The target is a putative Fe-Mo cluster-binding NifX family protein from Hyphomicrobiales.

Target sequence: MNTLLAIPSKAPGGLDASPSAHFGHCDAFTLVALHDGKIENTSVVPVPEHSKGGCMVPVNLLASHGVTAIAAGGMGQRPLLGFLQVGIKPYFTGAHGSVAEVVSAFIAGGLQQFGQDSCCCGDDSH

Starting antibody, heavy chain (HC) then light chain (LC), each numbered sequentially from its first residue: VH: QVQLQQWGAGLLKPSETLSLTCAVYGGSLSGHQLSWIRQPPGKGLEWIGEINHRGHSNYNPSLKSRVTISVDTSKNQFSLKLSSVTAADTAVYYCARQHSADSMDDSENWGQGTLVTVSS VL: DVVMTQSPLSLPVTPGEPASISCRSSQSPVHENEVPDLDWYLQKPGQSPQLLIYLVSYRASGVPDRFSGSGSGTDFTLKISRVEAEDVGVYYCMQLLEDSNTFGQGTKVEIK

Structures and outcomes alike are computed: the effect of each sequence change is inferred from how a structure prediction model rates the interface, not from a measurement.

## Variant 1: HC 100 with LC 35, 36 and 55

The starting design is the first running best. In HC CDR3, S to E at position 100 alters a residue with only slight contact to target C55, G76 and P79. In LC CDR1, V to T at position 35 changes a side chain resting on M56, whose backbone also hydrogen-bonds to N60; P to S at position 36 alters a residue with no lasting contact. In LC CDR2, L to D at position 55 replaces a side chain lying against M56, R78 and L81.

Taken together, these substitutions are predicted to disfavor binding strongly, and none is carried forward. The model places none of the new residues confidently. One likely contributor is D55, which would bring a charge to the greasy surface of M56 and L81.

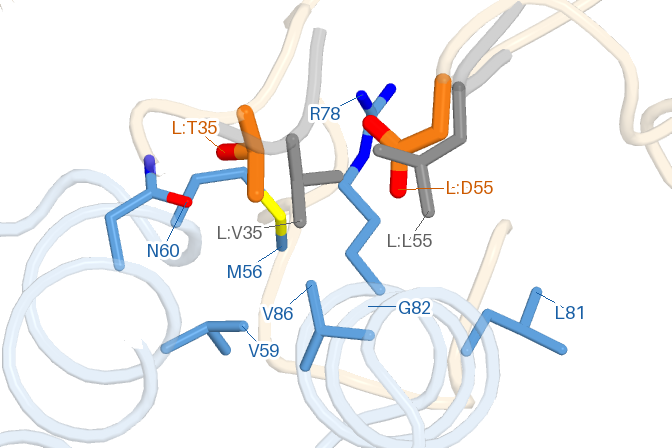
LC V to T at position 35 and L to D at position 55, old side chains gray and new ones orange, near target residues (blue) including M56, N60, R78 and L81, with the variant laid onto the earlier design's pose. In every panel, a dashed line is a polar contact in that particular model; a bond that most other predictions lack is treated as absent in the text.

## Variant 2: HC 58 and 102 with LC 35 and 97

N to E at HC position 58, in CDR2, replaces a residue that sits against target K52. D to N at HC position 102, in CDR3, alters a side chain that hydrogen-bonds to H25 and to the backbone of G24. V to L at LC position 35 enlarges the residue over M56, and L to E at LC position 97, in CDR3, changes one without steady contact.

On the matter of these four substitutions, predicted binding suffers badly; the running best stays the starting design. No new contact can be read with confidence. N102 lacks the negative charge that D102 holds near H25, a plausible part of the loss, though the variant does not isolate it.

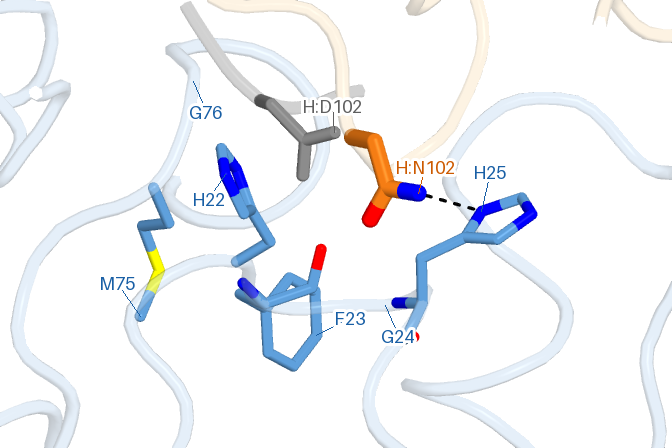
HC D to N at position 102, with target residues including F23, G24 and H25.

## Variant 3: HC 103 with LC 34, 35 and 54

S to Y at HC position 103 enlarges a CDR3 residue that only grazes M75, G76 and Q77. In LC CDR1, E to K at position 34 reverses a charge close to N60, and V to T at position 35 returns. Y to R at LC position 54, in the framework just before CDR2, removes an aromatic ring that lies against Q77, R78 and L81.

Against the target, this variant is predicted to perform far worse than the running best, which is unchanged. Its interface is not resolved. R54 may contribute, since it gives up the ring and sets a second positive charge near target R78.

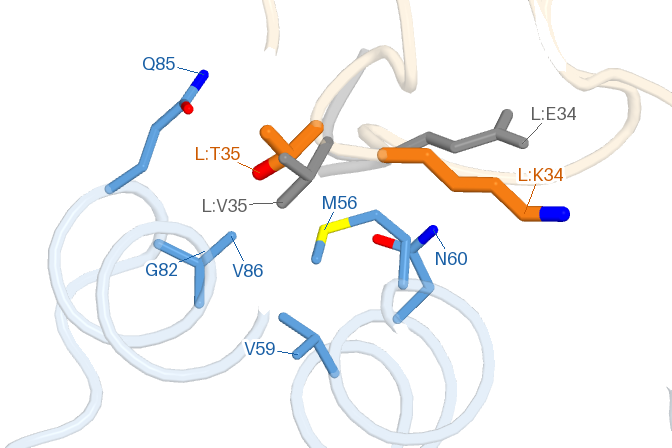
LC V to T at position 35 and E to K at position 34, with target residues including M56, N60 and V86, and the variant laid onto the earlier design's pose.

## Variant 4: HC 58 and 100 with LC 55 and 101

N to Q at HC position 58 lengthens the side chain beside K52, and S to A at HC position 100 removes a hydroxyl near C55, G76 and P79. L to R at LC position 55 replaces the leucine over M56, R78 and L81. N to T at LC position 101 falls in CDR3, away from any steady contact.

Taken together, the four substitutions appear, by prediction, to disfavor binding strongly, and none is kept. The new residues have no reliable placement. R55 probably suits its site poorly, because it puts a positive charge against a greasy patch that also includes R78.

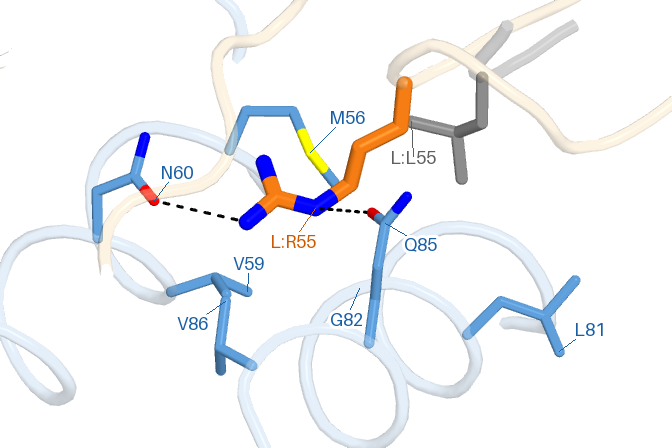
LC L to R at position 55, with target residues including M56, L81 and Q85.

## Variant 5: HC 104 with LC 54, 58 and 97

M to F at HC position 104 changes a CDR3 side chain resting on G76 and Q77. Y to K at LC position 54 again removes the ring over Q77, R78 and L81. Y to M at LC position 58, in CDR2, replaces another ring, this one against L81. L to N at LC position 97 alters a residue without steady contact.

On the matter of this combination, predicted binding suffers heavily, and the starting design remains the running best. The model offers no trustworthy new contacts. Losing two aromatic rings from the light-chain side is a reasonable suspect, but the substitutions cannot be separated.

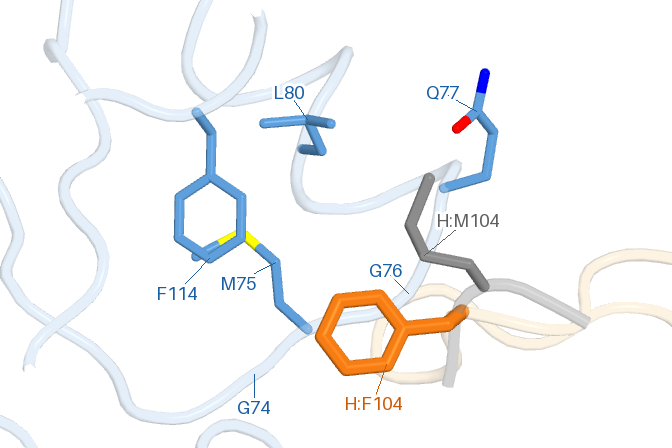
HC M to F at position 104, with target residues including M75, G76 and Q77, and the variant laid onto the earlier design's pose.

## Variant 6: LC 33, 54, 100 and 101

All four substitutions are in the light chain. N to Q at position 33, in CDR1, alters a residue in slight contact with N60 and V86. Y to F at position 54 removes only the hydroxyl from the ring over Q77, R78 and L81. S to T at position 100 and N to S at position 101 change CDR3 residues without steady contact.

Against the target, this variant is predicted to perform on par with the running best, so it is not adopted. F54 still covers Q77, R78 and L81, while Q33 keeps a light touch on V86 alone. Elsewhere, L55 loses its contact with L81 and E98 its contact with V57. The preserved ring probably helps explain the tolerance.

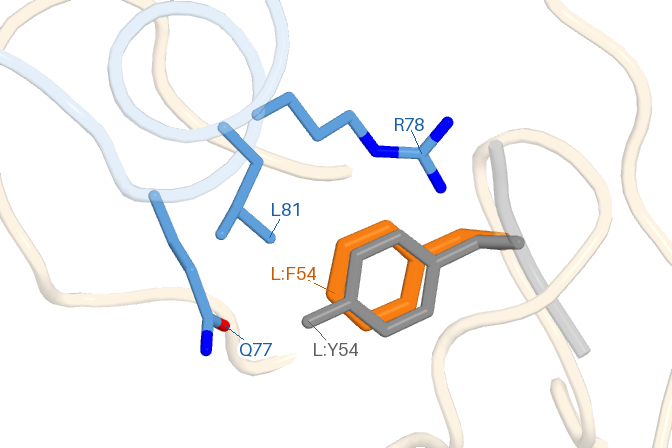
LC Y to F at position 54, with target residues Q77, R78 and L81.

## Variant 7: HC 101 and 103

Both substitutions lie in HC CDR3. A to V at position 101 enlarges a residue whose backbone hydrogen-bonds to the backbone of G76. S to Y at position 103 puts a large ring where a small side chain grazes M75, G76 and Q77.

Taken as a pair, they are predicted to disfavor binding strongly, and neither is carried forward. No confident contacts emerge. Both add bulk to a loop lying close to the target, so crowding is a fair inference, though either change alone could be responsible.

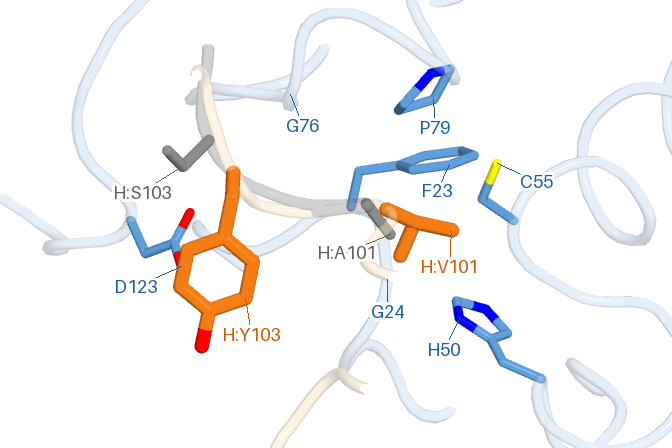
HC A to V at position 101 and S to Y at position 103, with target residues including F23, C55, G76 and P79.

## Variant 8: HC 100 and 104

S to D at HC position 100 adds a negative charge near C55, G76 and P79. M to L at HC position 104 swaps one greasy side chain for another of different shape, next to G76 and Q77.

On the matter of this pair, predicted binding suffers greatly, and the running best is still the starting design. With neither residue reliably placed, the contacts do not explain the size of the drop or show which change matters more.

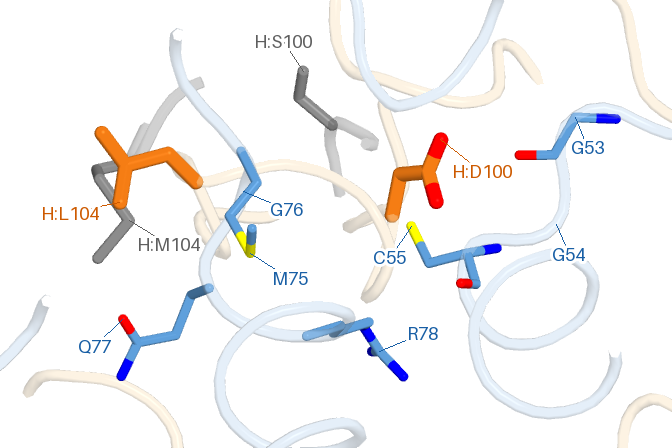
HC M to L at position 104 and S to D at position 100, with target residues including C55, G76 and Q77, and the variant laid onto the earlier design's pose.

## Variant 9: LC 34 and 99

E to D at LC position 34, in CDR1, shortens an acidic side chain that barely reaches N60. D to S at LC position 99, in CDR3, removes a negative charge from a residue without steady contact.

Against the target, this variant is predicted to perform better than the running best. It becomes the new one, carrying D34 and S99 forward. D34 now sits firmly against N60, while S99 still has no steady partner. In the heavy chain, H56 gains a hydrogen bond to E49 and H99 gains one to R78. The shorter acid may simply fit better beside N60, but the two substitutions are not separated.

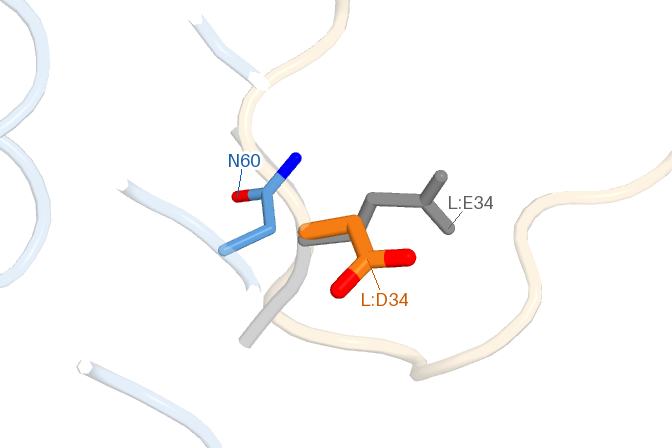
LC E to D at position 34, with target residue N60.

## Variant 10: HC 31, 53 and 99 with LC 33

G to H at HC position 31, in CDR1, adds a ring where glycine only brushes H25. H to D at HC position 53, in CDR2, replaces a residue in slight contact with H22. H to Q at HC position 99, in CDR3, alters a side chain that contacts and hydrogen-bonds to R78. N to T at LC position 33 changes a light contact with V86.

Taken together, these substitutions appear, by prediction, to favor binding, and all four join D34 and S99 in the running best. H31 lies against H22, and Q99 keeps both interactions with R78. D53 lightly meets H25; T33 lightly meets N60 and V86. HC A101 gains contact with F23, and the backbones of S103 and D106 gain hydrogen bonds to Q77, while D102 loses bonds to H22 and M75. The added ring at position 31 is a plausible contributor, not a proven one.

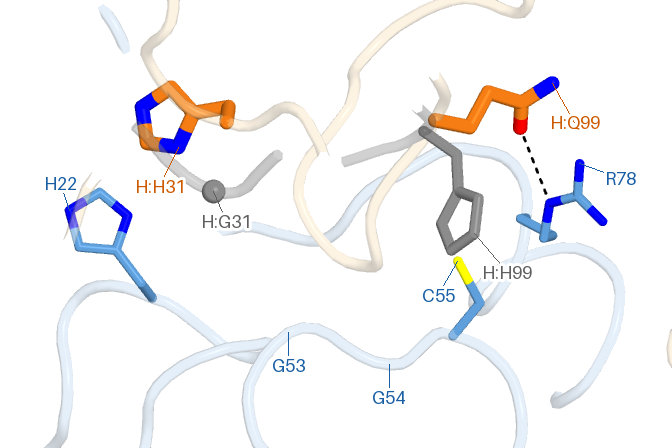
HC H to Q at position 99 and G to H at position 31, with target residues H22, G53, G54, C55 and R78.

## Variant 11: HC 101 and 104 with LC 35 and 54

A to S at HC position 101 alters a residue against F23 and C55, with backbone bonds to G53 and G76. M to W at HC position 104 enlarges one that lightly touches M75, G76 and Q77. V to D at LC position 35 puts a charge over M56 and Q85, where the backbone also bonds to N60. Y to D at LC position 54 removes a ring that contacts R78 and L81 and hydrogen-bonds to Q77.

On the matter of these substitutions, predicted binding suffers severely, and none is kept. The new side chains cannot be placed with confidence. Loss of the ring at LC position 54 likely contributes, even though D54 could in principle attract R78.

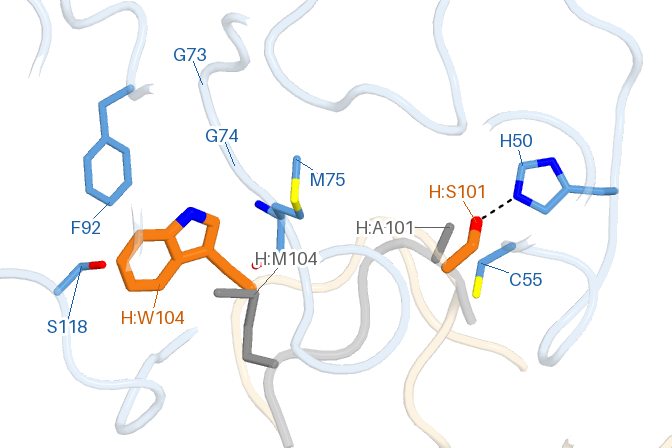
HC M to W at position 104 and A to S at position 101, with target residues including H50, C55 and M75.

## Variant 12: HC 54, 102 and 105 with LC 35

R to F at HC position 54, in CDR2, replaces a side chain against H25. In HC CDR3, D to L at position 102 removes one that hydrogen-bonds to H25 and to the backbones of F23 and G24, and D to E at position 105 lengthens an acid just touching Q77. V to N at LC position 35 makes the residue over M56 and Q85 polar.

Against the target, this variant is predicted to perform far worse than the running best, which does not change. No dependable contacts replace the old ones. L102 cannot make the side-chain hydrogen bonds that D102 makes, a likely part of the loss.

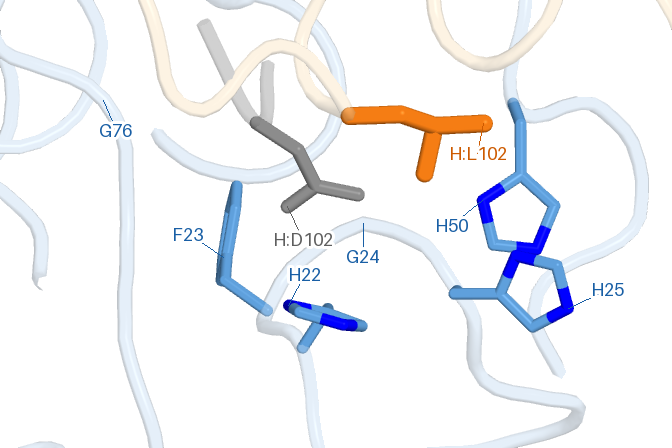
HC D to L at position 102, with target residues including F23, G24 and H25.

## Variant 13: LC 37 and 54

D to T at LC position 37, in CDR1, removes the charge that forms a salt bridge with R78, in a residue that also rests on M56. Y to F at LC position 54 removes the hydroxyl but keeps the ring over R78 and L81; the tyrosine also hydrogen-bonds to Q77.

Taken as a pair, they are predicted to disfavor binding, a plain loss rather than a collapse, and neither is kept. T37 still meets M56 but not R78, and F54 rests on Q77, R78 and L81. HC S103 and D106 lose their backbone bonds to Q77, LC L55 loses L81, and V35 gains G82. The missing salt bridge is the likelier cause, as F54 is tolerated in an earlier combination, but that background differs.

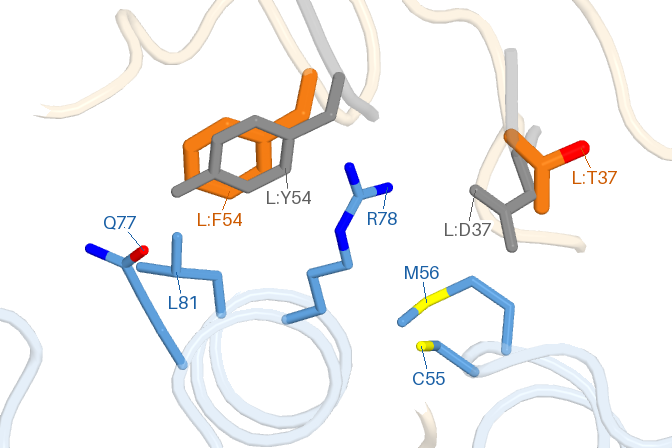
LC Y to F at position 54 and D to T at position 37, with target residues including M56, Q77, R78 and L81.

## Variant 14: HC 102 and 105 with LC 58 and 96

D to G at HC position 102 removes the side chain bonded to H25 and to the backbones of F23 and G24. D to E at HC position 105 lengthens the acid near Q77. Y to F at LC position 58 keeps a ring against L81, and L to Y at LC position 96, in CDR3, enlarges a residue that barely meets R78.

On the matter of this combination, predicted binding suffers badly, and nothing is carried forward. The modelled pose shifts. Y96 gains contact with G53 and G54, including a hydrogen bond to the backbone of G54, and F58 keeps L81. G102 only grazes G24, and HC backbone bonds to G76 and Q77 disappear. Losing the acid at position 102 probably costs more than the new contacts return.

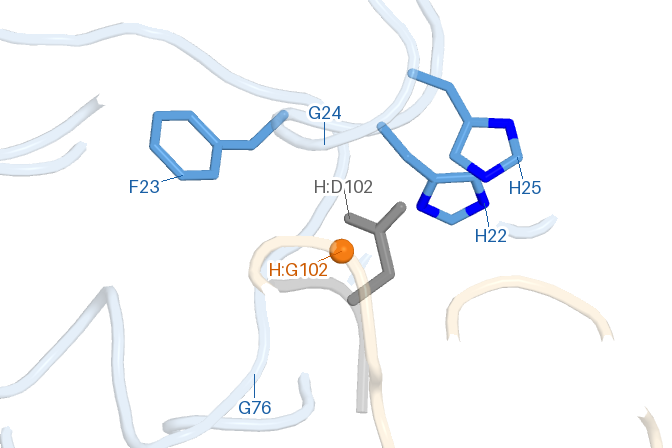
HC D to G at position 102, with target residues H22, F23, G24, H25 and G76.

## Variant 15: HC 104 with LC 96

M to P at HC position 104 replaces a flexible side chain in slight contact with M75, G76 and Q77. L to I at LC position 96 reshapes a greasy residue close to R78.

Against the target, this variant is predicted to perform on par with the running best, which stays in place. P104 still brushes M75 and Q77, and I96 still brushes R78. HC A101 loses F23, and S103 and D106 lose their bonds to Q77, but Q33 gains G53, D53 bonds to H25 and D102 bonds to M75. These gains and losses may roughly offset one another.

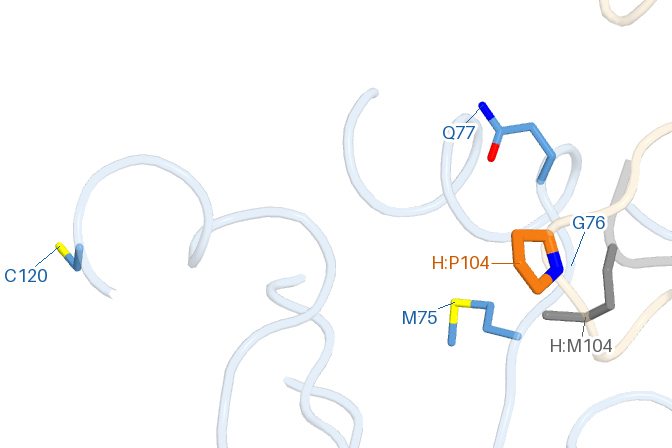
HC M to P at position 104, with target residues M75, G76, Q77 and C120.

## Variant 16: HC 104 with LC 97

M to P at HC position 104 appears again, now with L to G at LC position 97, a CDR3 residue with no steady contact.

Taken together, the two appear, by prediction, to be binding-neutral, and neither is adopted. P104 again grazes M75 and Q77, and G97 touches nothing steadily. The contact with F23 and the backbone bonds to Q77 are lost once more, while D102 bonds to M75 and LC Y54 rests on Q77. Little contact is at stake at either changed position, which may be why both are tolerated.

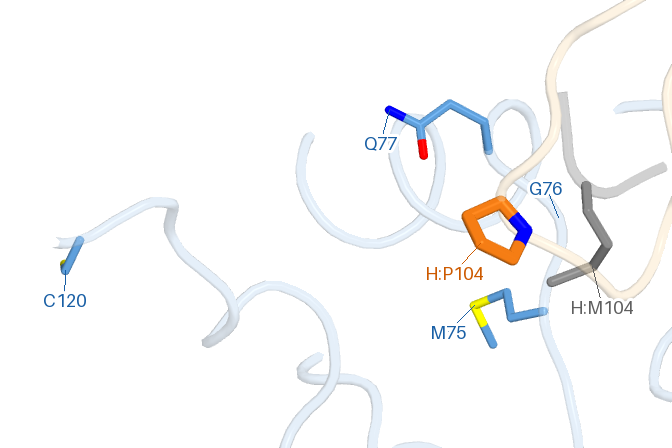
HC M to P at position 104 beside LC L to G at position 97, with target residues M75, G76, Q77 and C120.

## What this target wants from a binder

The overall best is variant 10, predicted to be far better than the starting design, with a modelled interface of moderate confidence. It carries H31, D53 and Q99 in HC, and T33, D34 and S99 in LC: VH: QVQLQQWGAGLLKPSETLSLTCAVYGGSLSHHQLSWIRQPPGKGLEWIGEINDRGHSNYNPSLKSRVTISVDTSKNQFSLKLSSVTAADTAVYYCARQQSADSMDDSENWGQGTLVTVSS VL: DVVMTQSPLSLPVTPGEPASISCRSSQSPVHETDVPDLDWYLQKPGQSPQLLIYLVSYRASGVPDRFSGSGSGTDFTLKISRVEAEDVGVYYCMQLLESSNTFGQGTKVEIK

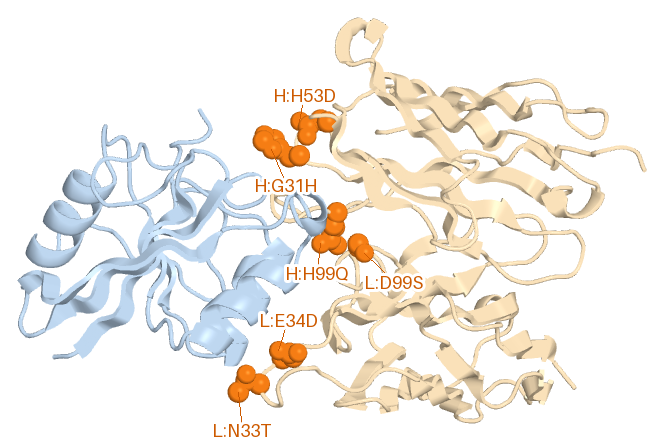
The whole final complex, target pale blue and binder pale orange, with the side chains that differ from the start shown as orange spheres.

The predictions favor a greasy, aromatic light-chain surface over target M56, R78 and L81. LC position 54 wants a ring: phenylalanine is tolerated once, while R, K and D appear only in variants that fall far behind. Leucine suits LC position 55, where both charged replacements accompany large losses. Valine is the safest choice at LC position 35, since T, L, D and N all occur in failing combinations, though never alone.

Charge matters at specific points. An acid at HC position 102 suits the loop around F23, G24 and H25; N, L and G each coincide with a large predicted loss. Aspartate at LC position 37 pairs with R78, and losing it probably weakens binding. At LC position 34, the shorter acid is part of an improvement.

In HC CDR3, the predictions advise keeping small residues at positions 100, 101 and 103, although even S to A at 100 and A to S at 101 sit in failing groups. Position 104 accepts proline, while F, L and W appear only in poor combinations. Histidine at HC position 31 and glutamine at 99 belong to the best design, but their separate value is untested. The backbone bonds from HC S103 and D106 to Q77 seem dispensable, as two variants lose them and stay level.